# Fitting a nanobody to the strands, loops and helix of SecB

How does one protein cover oily side chains, satisfy exposed backbone groups and accommodate charged neighbours all at once? That is the problem posed by this site on the protein-export protein SecB from Chromohalobacter salexigens, where strands and proline-rich loops lie beside a helix bearing both kinds of charge.

The target sequence: MAEDNNQAAQGGNDAQNQLQFSMQRIYVKDISFESPNAPSVFQNAFKPKVGLDLNTTHKQVGENLYEVVVKVTAQVTNNEDGATAFLAEVEQAGLFRIAGLSDDQLDHTLGAFCPNMLFPYARECIDNLVNRGSFPPLMLSPVNFEGMYAQKKKRESEAAENAH

The starting nanobody: QLQLVETGGGLVKPGGSLRLSCVVSGFSISKYPMAWVRQAPGKELEWVSTIGGYYSATYYEDSVRGRFTISTDNAKNTLYLQMSSLKPEDTAVYYCARTYYAGPGLAGDFDPWGQGTQVTVSS

Structure prediction before any mutation:
């Protein structure tokens, strides 16, 4: 039986064929840096212990218009003397116009794709703050926002199962 | 030949503490991000915590933040997870693994894995 070379290009999701995606703005909503034990912190060998927190949120702010925020918090103590070296925090935001997606596609775009686009800006901001505090760069490891999204979806699925 | 061996699991009452250890051979844990992941009965794998990078930065899943502490002893090539304020929902097999990422990953992001150690939190 011969294969049909006239395979219709009727594939794909109609929402994908009509996708509109525009990053309207990239901006910092909040930025903070504290070095509460300067200058004495510089008198000791620097043996940092870093705690990181990453959080993502999103909300609709207009028709087809969404704000996505990646919040990065770094708490750094100097193990040599146990003192806080610095605290750095960034709320890195983007304003996105998104149309033509199904509900599931939109959820993924806001929960994984948009945060992934914003994270390099947040990382650069954190490293800039750290440099301005006269500390060595953090050089944050990469983040897999698809992995973060997948884990959130697993929890939501497990919660739905347990409701019965 | 890469090998990760978890120990320190057991039965503990709610509110109790345990310390898990993962002895690594075949590579230096100081050169890679290292993670703890867990699997509760009938559930998919869940990332718990990662340590690594220039500052040995730590990152925690929200439900364990403030209760669990990840750490390393590079001289012993050993990864630790200090667990406190344990809850029944922490019941799982805990695995240590090598990774590339600071936070949660897809299953293929963790290689190699250990054999796991059972933690059971119950009255």

Every structure and every change in binding described here is computed, and none is measured. Numbering runs sequentially along each chain and follows no antibody scheme. Mutations are always in the nanobody, and each variant is compared with the parent, the best design so far.

## 1. Y100I+Y101T+D109H

Q: In the nanobody's CDR3 loop, Tyr100 rests on SecB's Pro142, Tyr101 covers SecB's Pro142 through Asn144, and Asp109 hydrogen-bonds to that asparagine. What does replacing all three do?

A: Predicted binding is about the same, and the parent stays. Thr101 still meets Pro142, Ile100 only grazes it, and His109 finds no steady partner. New contacts from the binder's Ala102 and Leu106 may compensate.

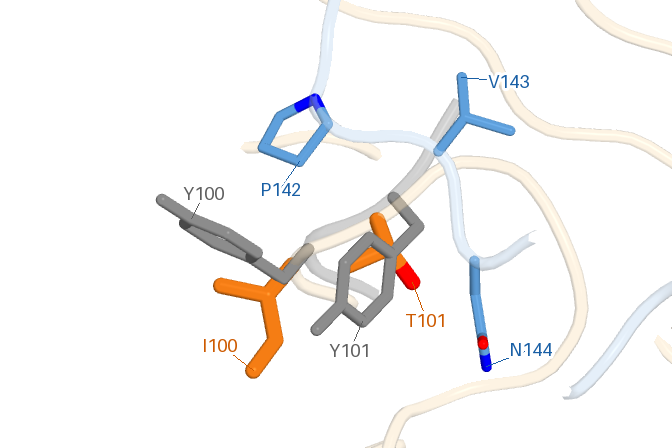
Y101T and Y100I beside SecB's Pro142, Val143 and Asn144, with old side chains gray, new ones orange and target residues blue. Dashes in these pictures mark polar contacts in a single prediction; the discussion ignores those that don't recur across predictions.

## 2. P33N+P104S+G105H

Q: The binder's Pro104 lies against Met148 and Gln151 of the target helix, Pro33 brushes SecB's Ser141, and Gly105 skims SecB's Asn144 and Gly147. How do polar replacements fare?

A: This is a far poorer predicted binder, with no reliable placement on SecB. Losing a rigid proline and its neighbouring glycine may reshape CDR3, though no single mutation can be blamed.

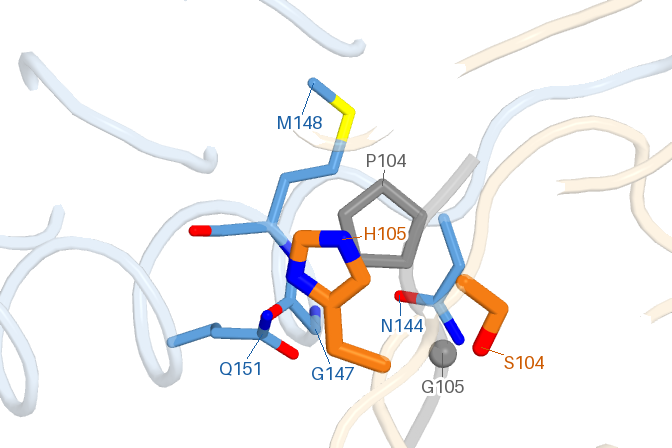
G105H and P104S near SecB's Asn144, Gly147, Met148 and Gln151.

## 3. Y55W+S56D+A102Q

Q: In CDR2, Tyr55 sits in a hydrophobic target patch including Phe46, Pro48, Val50 and Leu138, while Ser56 grazes that valine. CDR3's Ala102 pairs its backbone with SecB's Pro142. What happens when all three grow?

A: Predicted binding is much stronger, and this variant becomes the parent. Trp55 occupies much the same patch, hydrogen-bonding to the target backbone at Pro137 instead of Pro136. Gln102 keeps the backbone pairing and reaches SecB's Leu52, while Asp56 remains peripheral. That extra reach may help, but the three effects are not separated here.

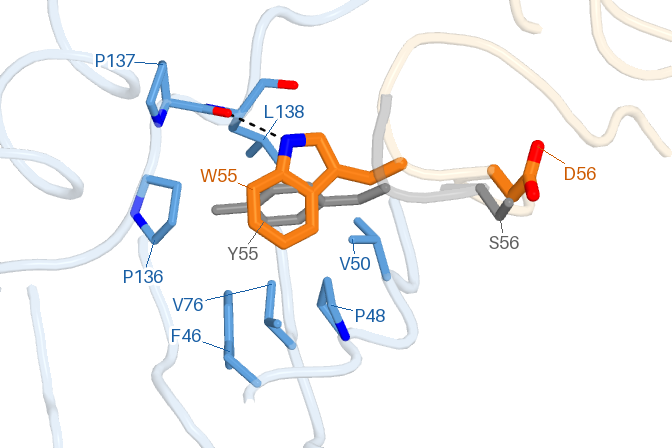
Y55W and S56D with SecB's Phe46, Pro48, Val50 and Pro136 through Leu138.

## 4. Y100R+Q102L

Q: The binder's Tyr100 now hardly meets SecB's Pro142, and Gln102 leans on SecB's Leu52. Do arginine and leucine change the picture?

A: Predicted binding is essentially level, so the parent is kept. Arg100 is just as marginal, while Leu102 trades Leu52 for the target's Leu140, Ser141 and Val143 and preserves the backbone bond. It looks like an even exchange.

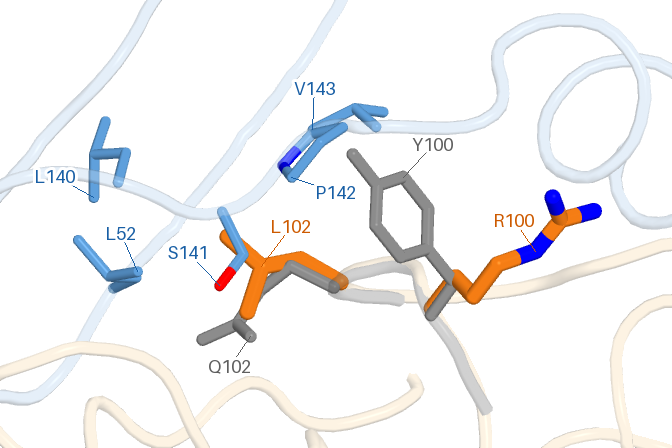
Q102L and Y100R near SecB's Leu52 and Leu140 through Val143.

## 5. T58I+P104T

Q: CDR2's Thr58 pairs backbone to backbone with SecB's Val50 and Leu52, making a further hydrogen bond to the Val50 backbone. The binder's Pro104 rests on the helix. What if they become isoleucine and threonine?

A: Predicted binding is far weaker, and no trustworthy arrangement emerges. Isoleucine lacks threonine's hydroxyl, and threonine lacks proline's ring, so both strand and helix contacts could suffer.

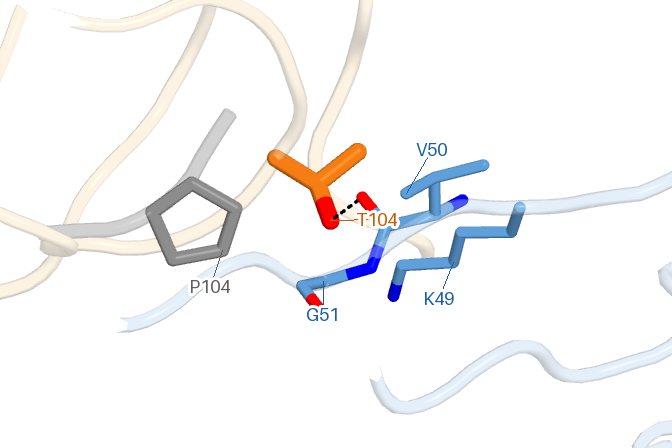
P104T with SecB's Lys49, Val50 and Gly51, the parent overlaid on the variant's pose.

## 6. P33E+A57V

Q: CDR1's Pro33 has no steady partner in this parent, and CDR2's Ala57 touches SecB's Val50. What do glutamate and valine bring?

A: The variant is a better predicted binder, and both mutations carry forward. Glu33 hydrogen-bonds to SecB's Ser141, and Val57 spans the target's Val50, Leu52 and Leu140. The binder's Gln102 also gains a bond to the Ser141 backbone. Added polar bonding, fuller hydrophobic cover or both could be responsible.

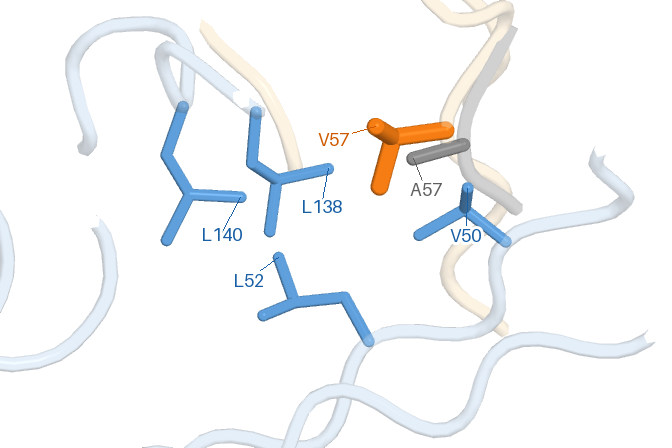
A57V among SecB's Val50, Leu52, Leu138 and Leu140.

## 7. Y101N+L106H+D109N

Q: In CDR3, Tyr101 covers SecB's Pro142 through Asn144, Leu106 lies over SecB's Glu146 and Gly147, and Asp109 bonds to that same Asn144. How do two asparagines and a histidine compare?

A: They make a much poorer predicted binder, whose position is uncertain. Since variant 1 tolerates other changes at 101 and 109, suspicion falls on losing Leu106, although this is not isolated.

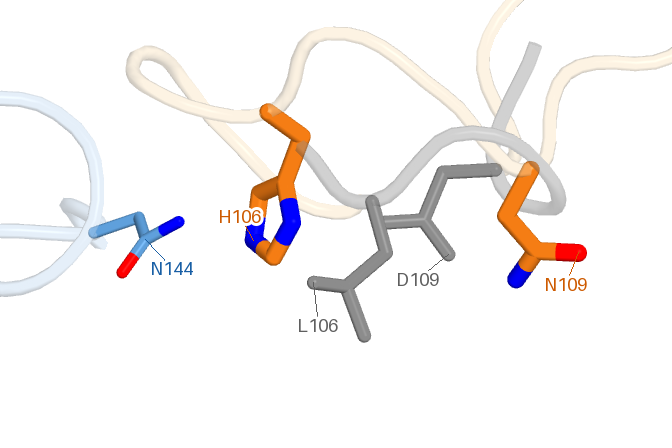
L106H and D109N near SecB's Asn144, the parent overlaid on the variant's pose.

## 8. W55Y+V57T

Q: The binder's Trp55 fills the hydrophobic patch and bonds to SecB's Pro137, while Val57 meets SecB's Val50, Leu52 and Leu140. What follows from restoring tyrosine and introducing threonine?

A: Predicted binding is slightly stronger, making this the parent. Tyr55 holds the target's Phe46, Pro48, Val50 and Leu138, and Thr57, shaped like valine, retains Val50 and Leu52. The binder's Arg65 adds packing against SecB's Asp53. Both mutated residues lose contacts, so the small gain has no clear explanation.

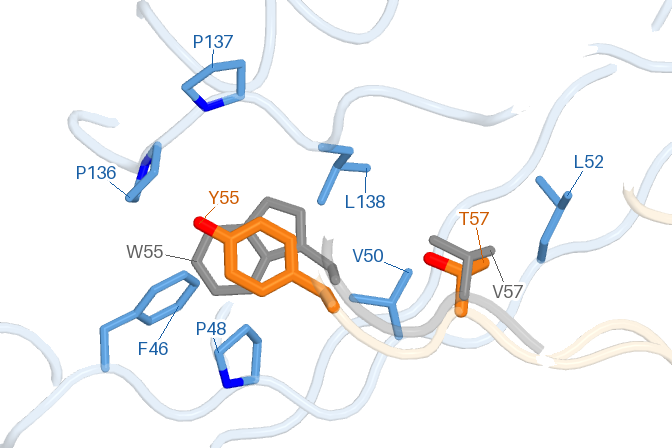
W55Y and V57T with SecB's Phe46, Pro48, Val50, Leu52 and Pro136 through Leu138.

## 9. Y55L+Y100D+P104W

Q: The binder's Tyr55, Tyr100 and Pro104 touch SecB's hydrophobic patch, Pro142 and helix, respectively. Can leucine, aspartate and tryptophan take their places?

A: Predicted binding falls sharply, leaving no dependable model of the complex. Tryptophan may be too bulky against the helix, but either lost tyrosine could also matter.

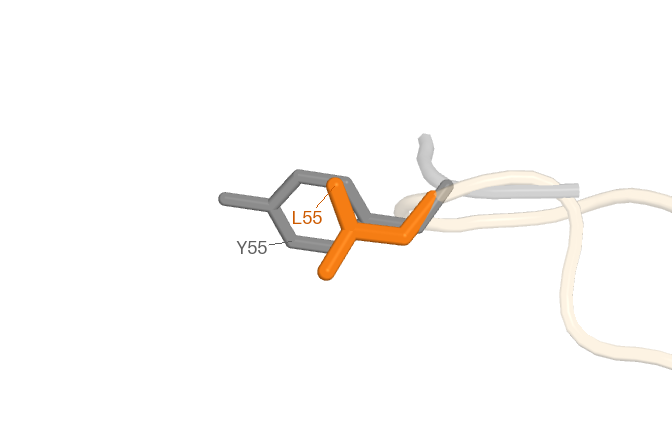
Y55L, with the parent overlaid on the variant's pose and no target residue near enough to draw.

## 10. T58I+P104Q+L106I

Q: The binder's Thr58 bonds along the target strand, while Pro104 and Leu106 lie on the helix. What about isoleucine, glutamine and isoleucine here?

A: The result is a far poorer predicted binder that cannot be placed with confidence. Like variant 5, it removes Thr58 and Pro104 together, suggesting that at least one is important.

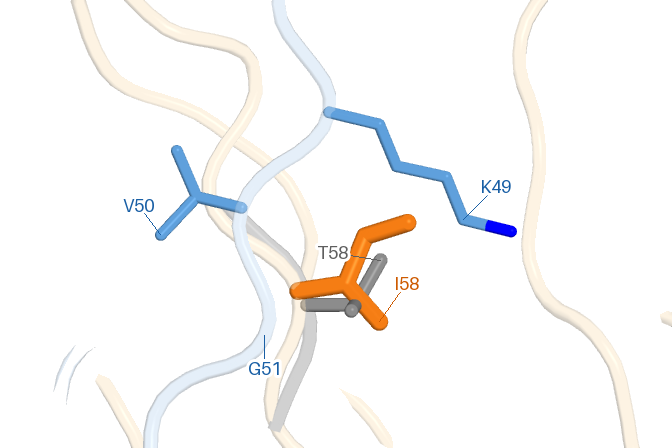
T58I beside SecB's Lys49, Val50 and Gly51.

## 11. G105P+L106G

Q: CDR3's Gly105 skims SecB's Asn144 and Gly147, and its neighbour Leu106 covers SecB's Glu146 and Gly147. How does a proline-glycine pair behave instead?

A: Predicted binding is much weaker. Pro105 makes the same faint contacts, but Gly106 merely brushes Asn144, and framework salt bridges rearrange. Target Gly147 has no side chain, so leucine probably fills the space above it in a way glycine cannot. Proline may also strain the loop.

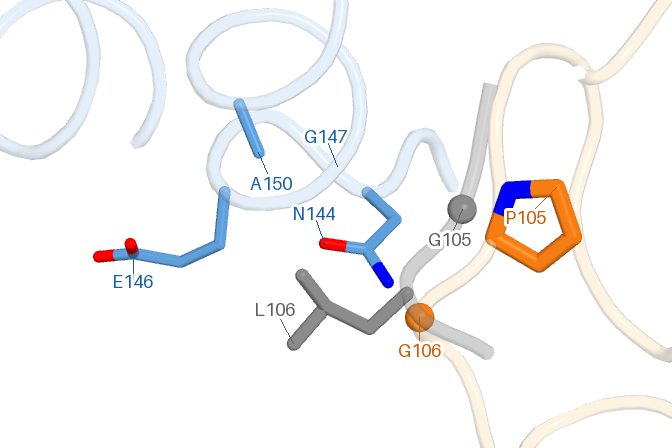
L106G and G105P near SecB's Asn144, Glu146, Gly147 and Ala150.

## 12. Y100V+Q102L

Q: The binder's Tyr100 rests on SecB's Pro142, and Gln102 now touches SecB's Leu52, Ser141 and Val143, bonding to the Ser141 backbone. How do valine and leucine fare in this parent?

A: This variant is a poorer predicted binder. Val100 makes only glancing contact, and Leu102 keeps the backbone pairing but cannot bond to Ser141. The parent of variant 4 has no such bond to lose, which may explain the contrast, though the mutation at 100 differs too.

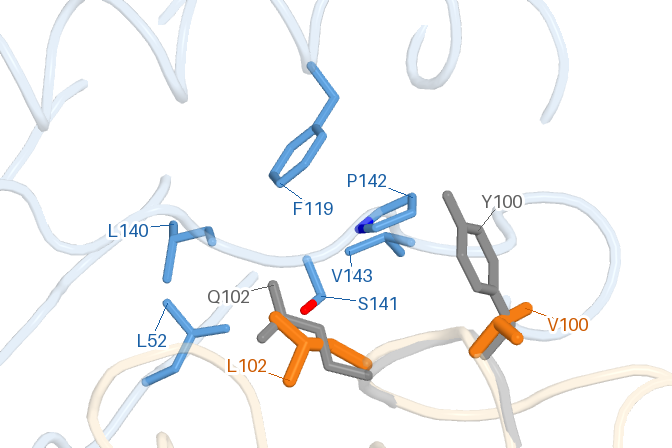
Q102L and Y100V with SecB's Leu52, Phe119 and Leu140 through Val143.

## 13. Y100K+F110L

Q: CDR3's Tyr100 contacts SecB's Pro142, whereas Phe110 in the same loop has no lasting target contact. Do lysine and leucine make a difference?

A: Predicted binding weakens greatly. Neither new residue holds onto SecB, and the binder's Glu33 loses its bond to target Ser141. Because position 100 accepts arginine in variant 4, Phe110 may be supporting the loop from within, though the contacts cannot establish this.

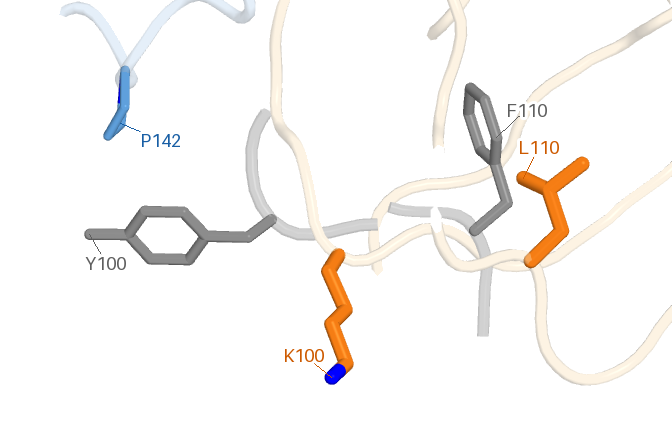
Y100K and F110L with SecB's Pro142.

## 14. Y101D+P104W

Q: The binder's Tyr101 lies along SecB's Pro142 through Asn144, and Pro104 meets SecB's Met148 and Gln151. What do aspartate and tryptophan do?

A: No convincing complex forms, and predicted binding is far weaker. Every replacement of Pro104 so far shares this outcome, suggesting that its compact ring matters, although it never changes alone.

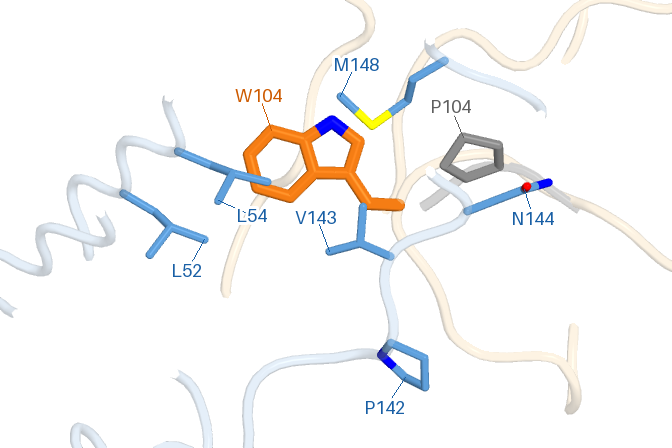
P104W near SecB's Leu52, Leu54, Pro142 through Asn144 and Met148, the parent overlaid on the variant's pose.

## 15. T57W+Y59I

Q: CDR2's Thr57 touches SecB's Val50 and Leu52, while nearby Tyr59 lies along SecB's Leu52 through Leu54 and bonds to the Leu54 backbone. Does the strand prefer more hydrophobic partners?

A: This pair gives a much poorer predicted binder. Trp57 reaches the target's Leu138 through Leu140, but Ile59 loses the hydrogen bond, and the binder's Glu46 loses its salt bridge to SecB's Arg155. The large indole may be shifting the nanobody even as it adds contacts.

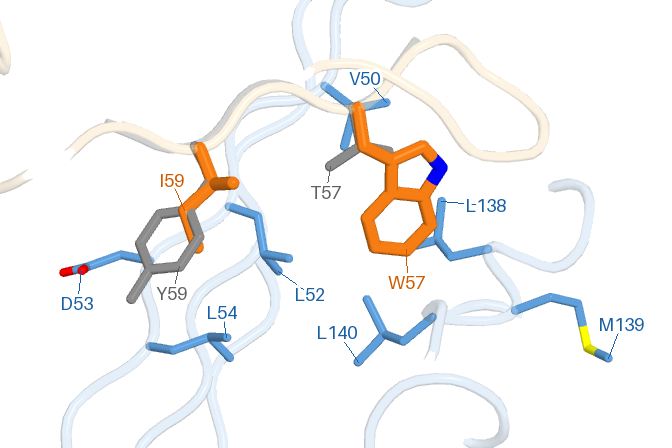
T57W and Y59I with SecB's Val50, Leu52 through Leu54 and Leu138 through Leu140.

## 16. Y59M+Q102F

Q: The binder's Tyr59 and Gln102 both touch SecB's Leu52, and they bond to the target backbone at Leu54 and Ser141, respectively. Can methionine and phenylalanine substitute?

A: Predicted binding is weaker. Both newcomers still reach Leu52, but neither makes those hydrogen bonds. Exposed target backbone here appears to favor side chains with a polar tip.

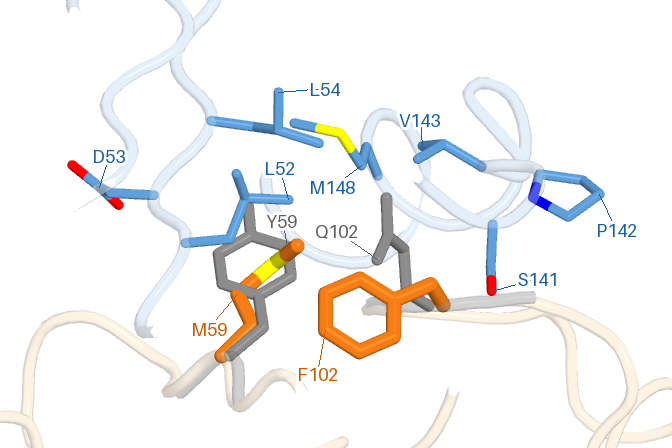
Q102F and Y59M near SecB's Leu52 through Leu54 and Ser141 through Val143.

## 17. T57I+Y100R

Q: The binder's Thr57 sits against SecB's Val50 and Leu52, and Tyr100 against SecB's Pro142. What comes of isoleucine and arginine?

A: Predicted binding hardly moves, and the parent remains. Ile57 adds the target's Leu138, while Arg100 only grazes Pro142. Isoleucine probably fits because it branches like threonine and valine.

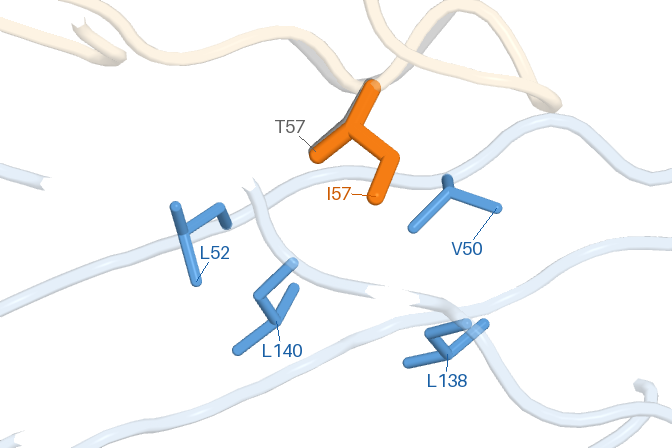
T57I among SecB's Val50, Leu52, Leu138 and Leu140.

## What SecB wants from a binder

The best design is variant 8, a far better predicted binder than the start. It carries P33E+S56D+A57T+A102Q, with position 55 back at tyrosine.

Its sequence: QLQLVETGGGLVKPGGSLRLSCVVSGFSISKYEMAWVRQAPGKELEWVSTIGGYYDTTYYEDSVRGRFTISTDNAKNTLYLQMSSLKPEDTAVYYCARTYYQGPGLAGDFDPWGQGTQVTVSS

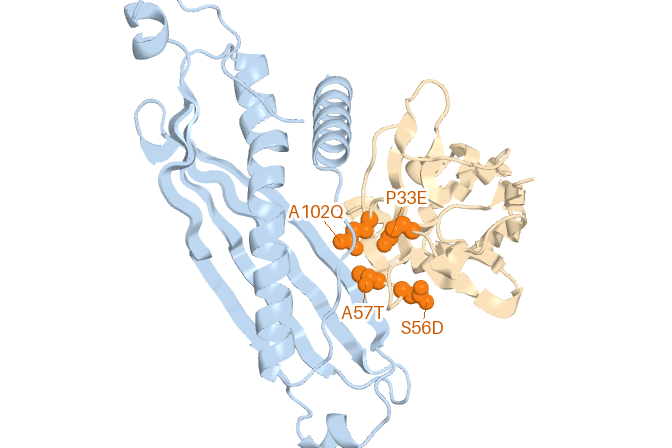
The final complex, with SecB pale blue, the nanobody pale orange and side chains that differ from the start as orange spheres.

Along the target strand and hydrophobic patch, the predictions favor a CDR2 with an aromatic residue at 55, a modest branched one at 57, and Thr58 and Tyr59 bonding to exposed backbone. Around SecB's Ser141 they favor hydrogen-bonding partners, Glu33 and Gln102, with the backbone at 102 paired to target Pro142.

Against the helix, the predictions favor keeping the binder's Pro104, Gly105 and Leu106, with framework Glu46 and Glu61 meeting SecB's Arg155. Binder positions 100, 101 and 109 tolerate some substitutions. Although the mutations always come in groups, the predictions argue against disturbing the 104 to 106 segment or Phe110, crowding position 57 with tryptophan, or trading the polar tips at 59 and 102 for purely hydrophobic contact.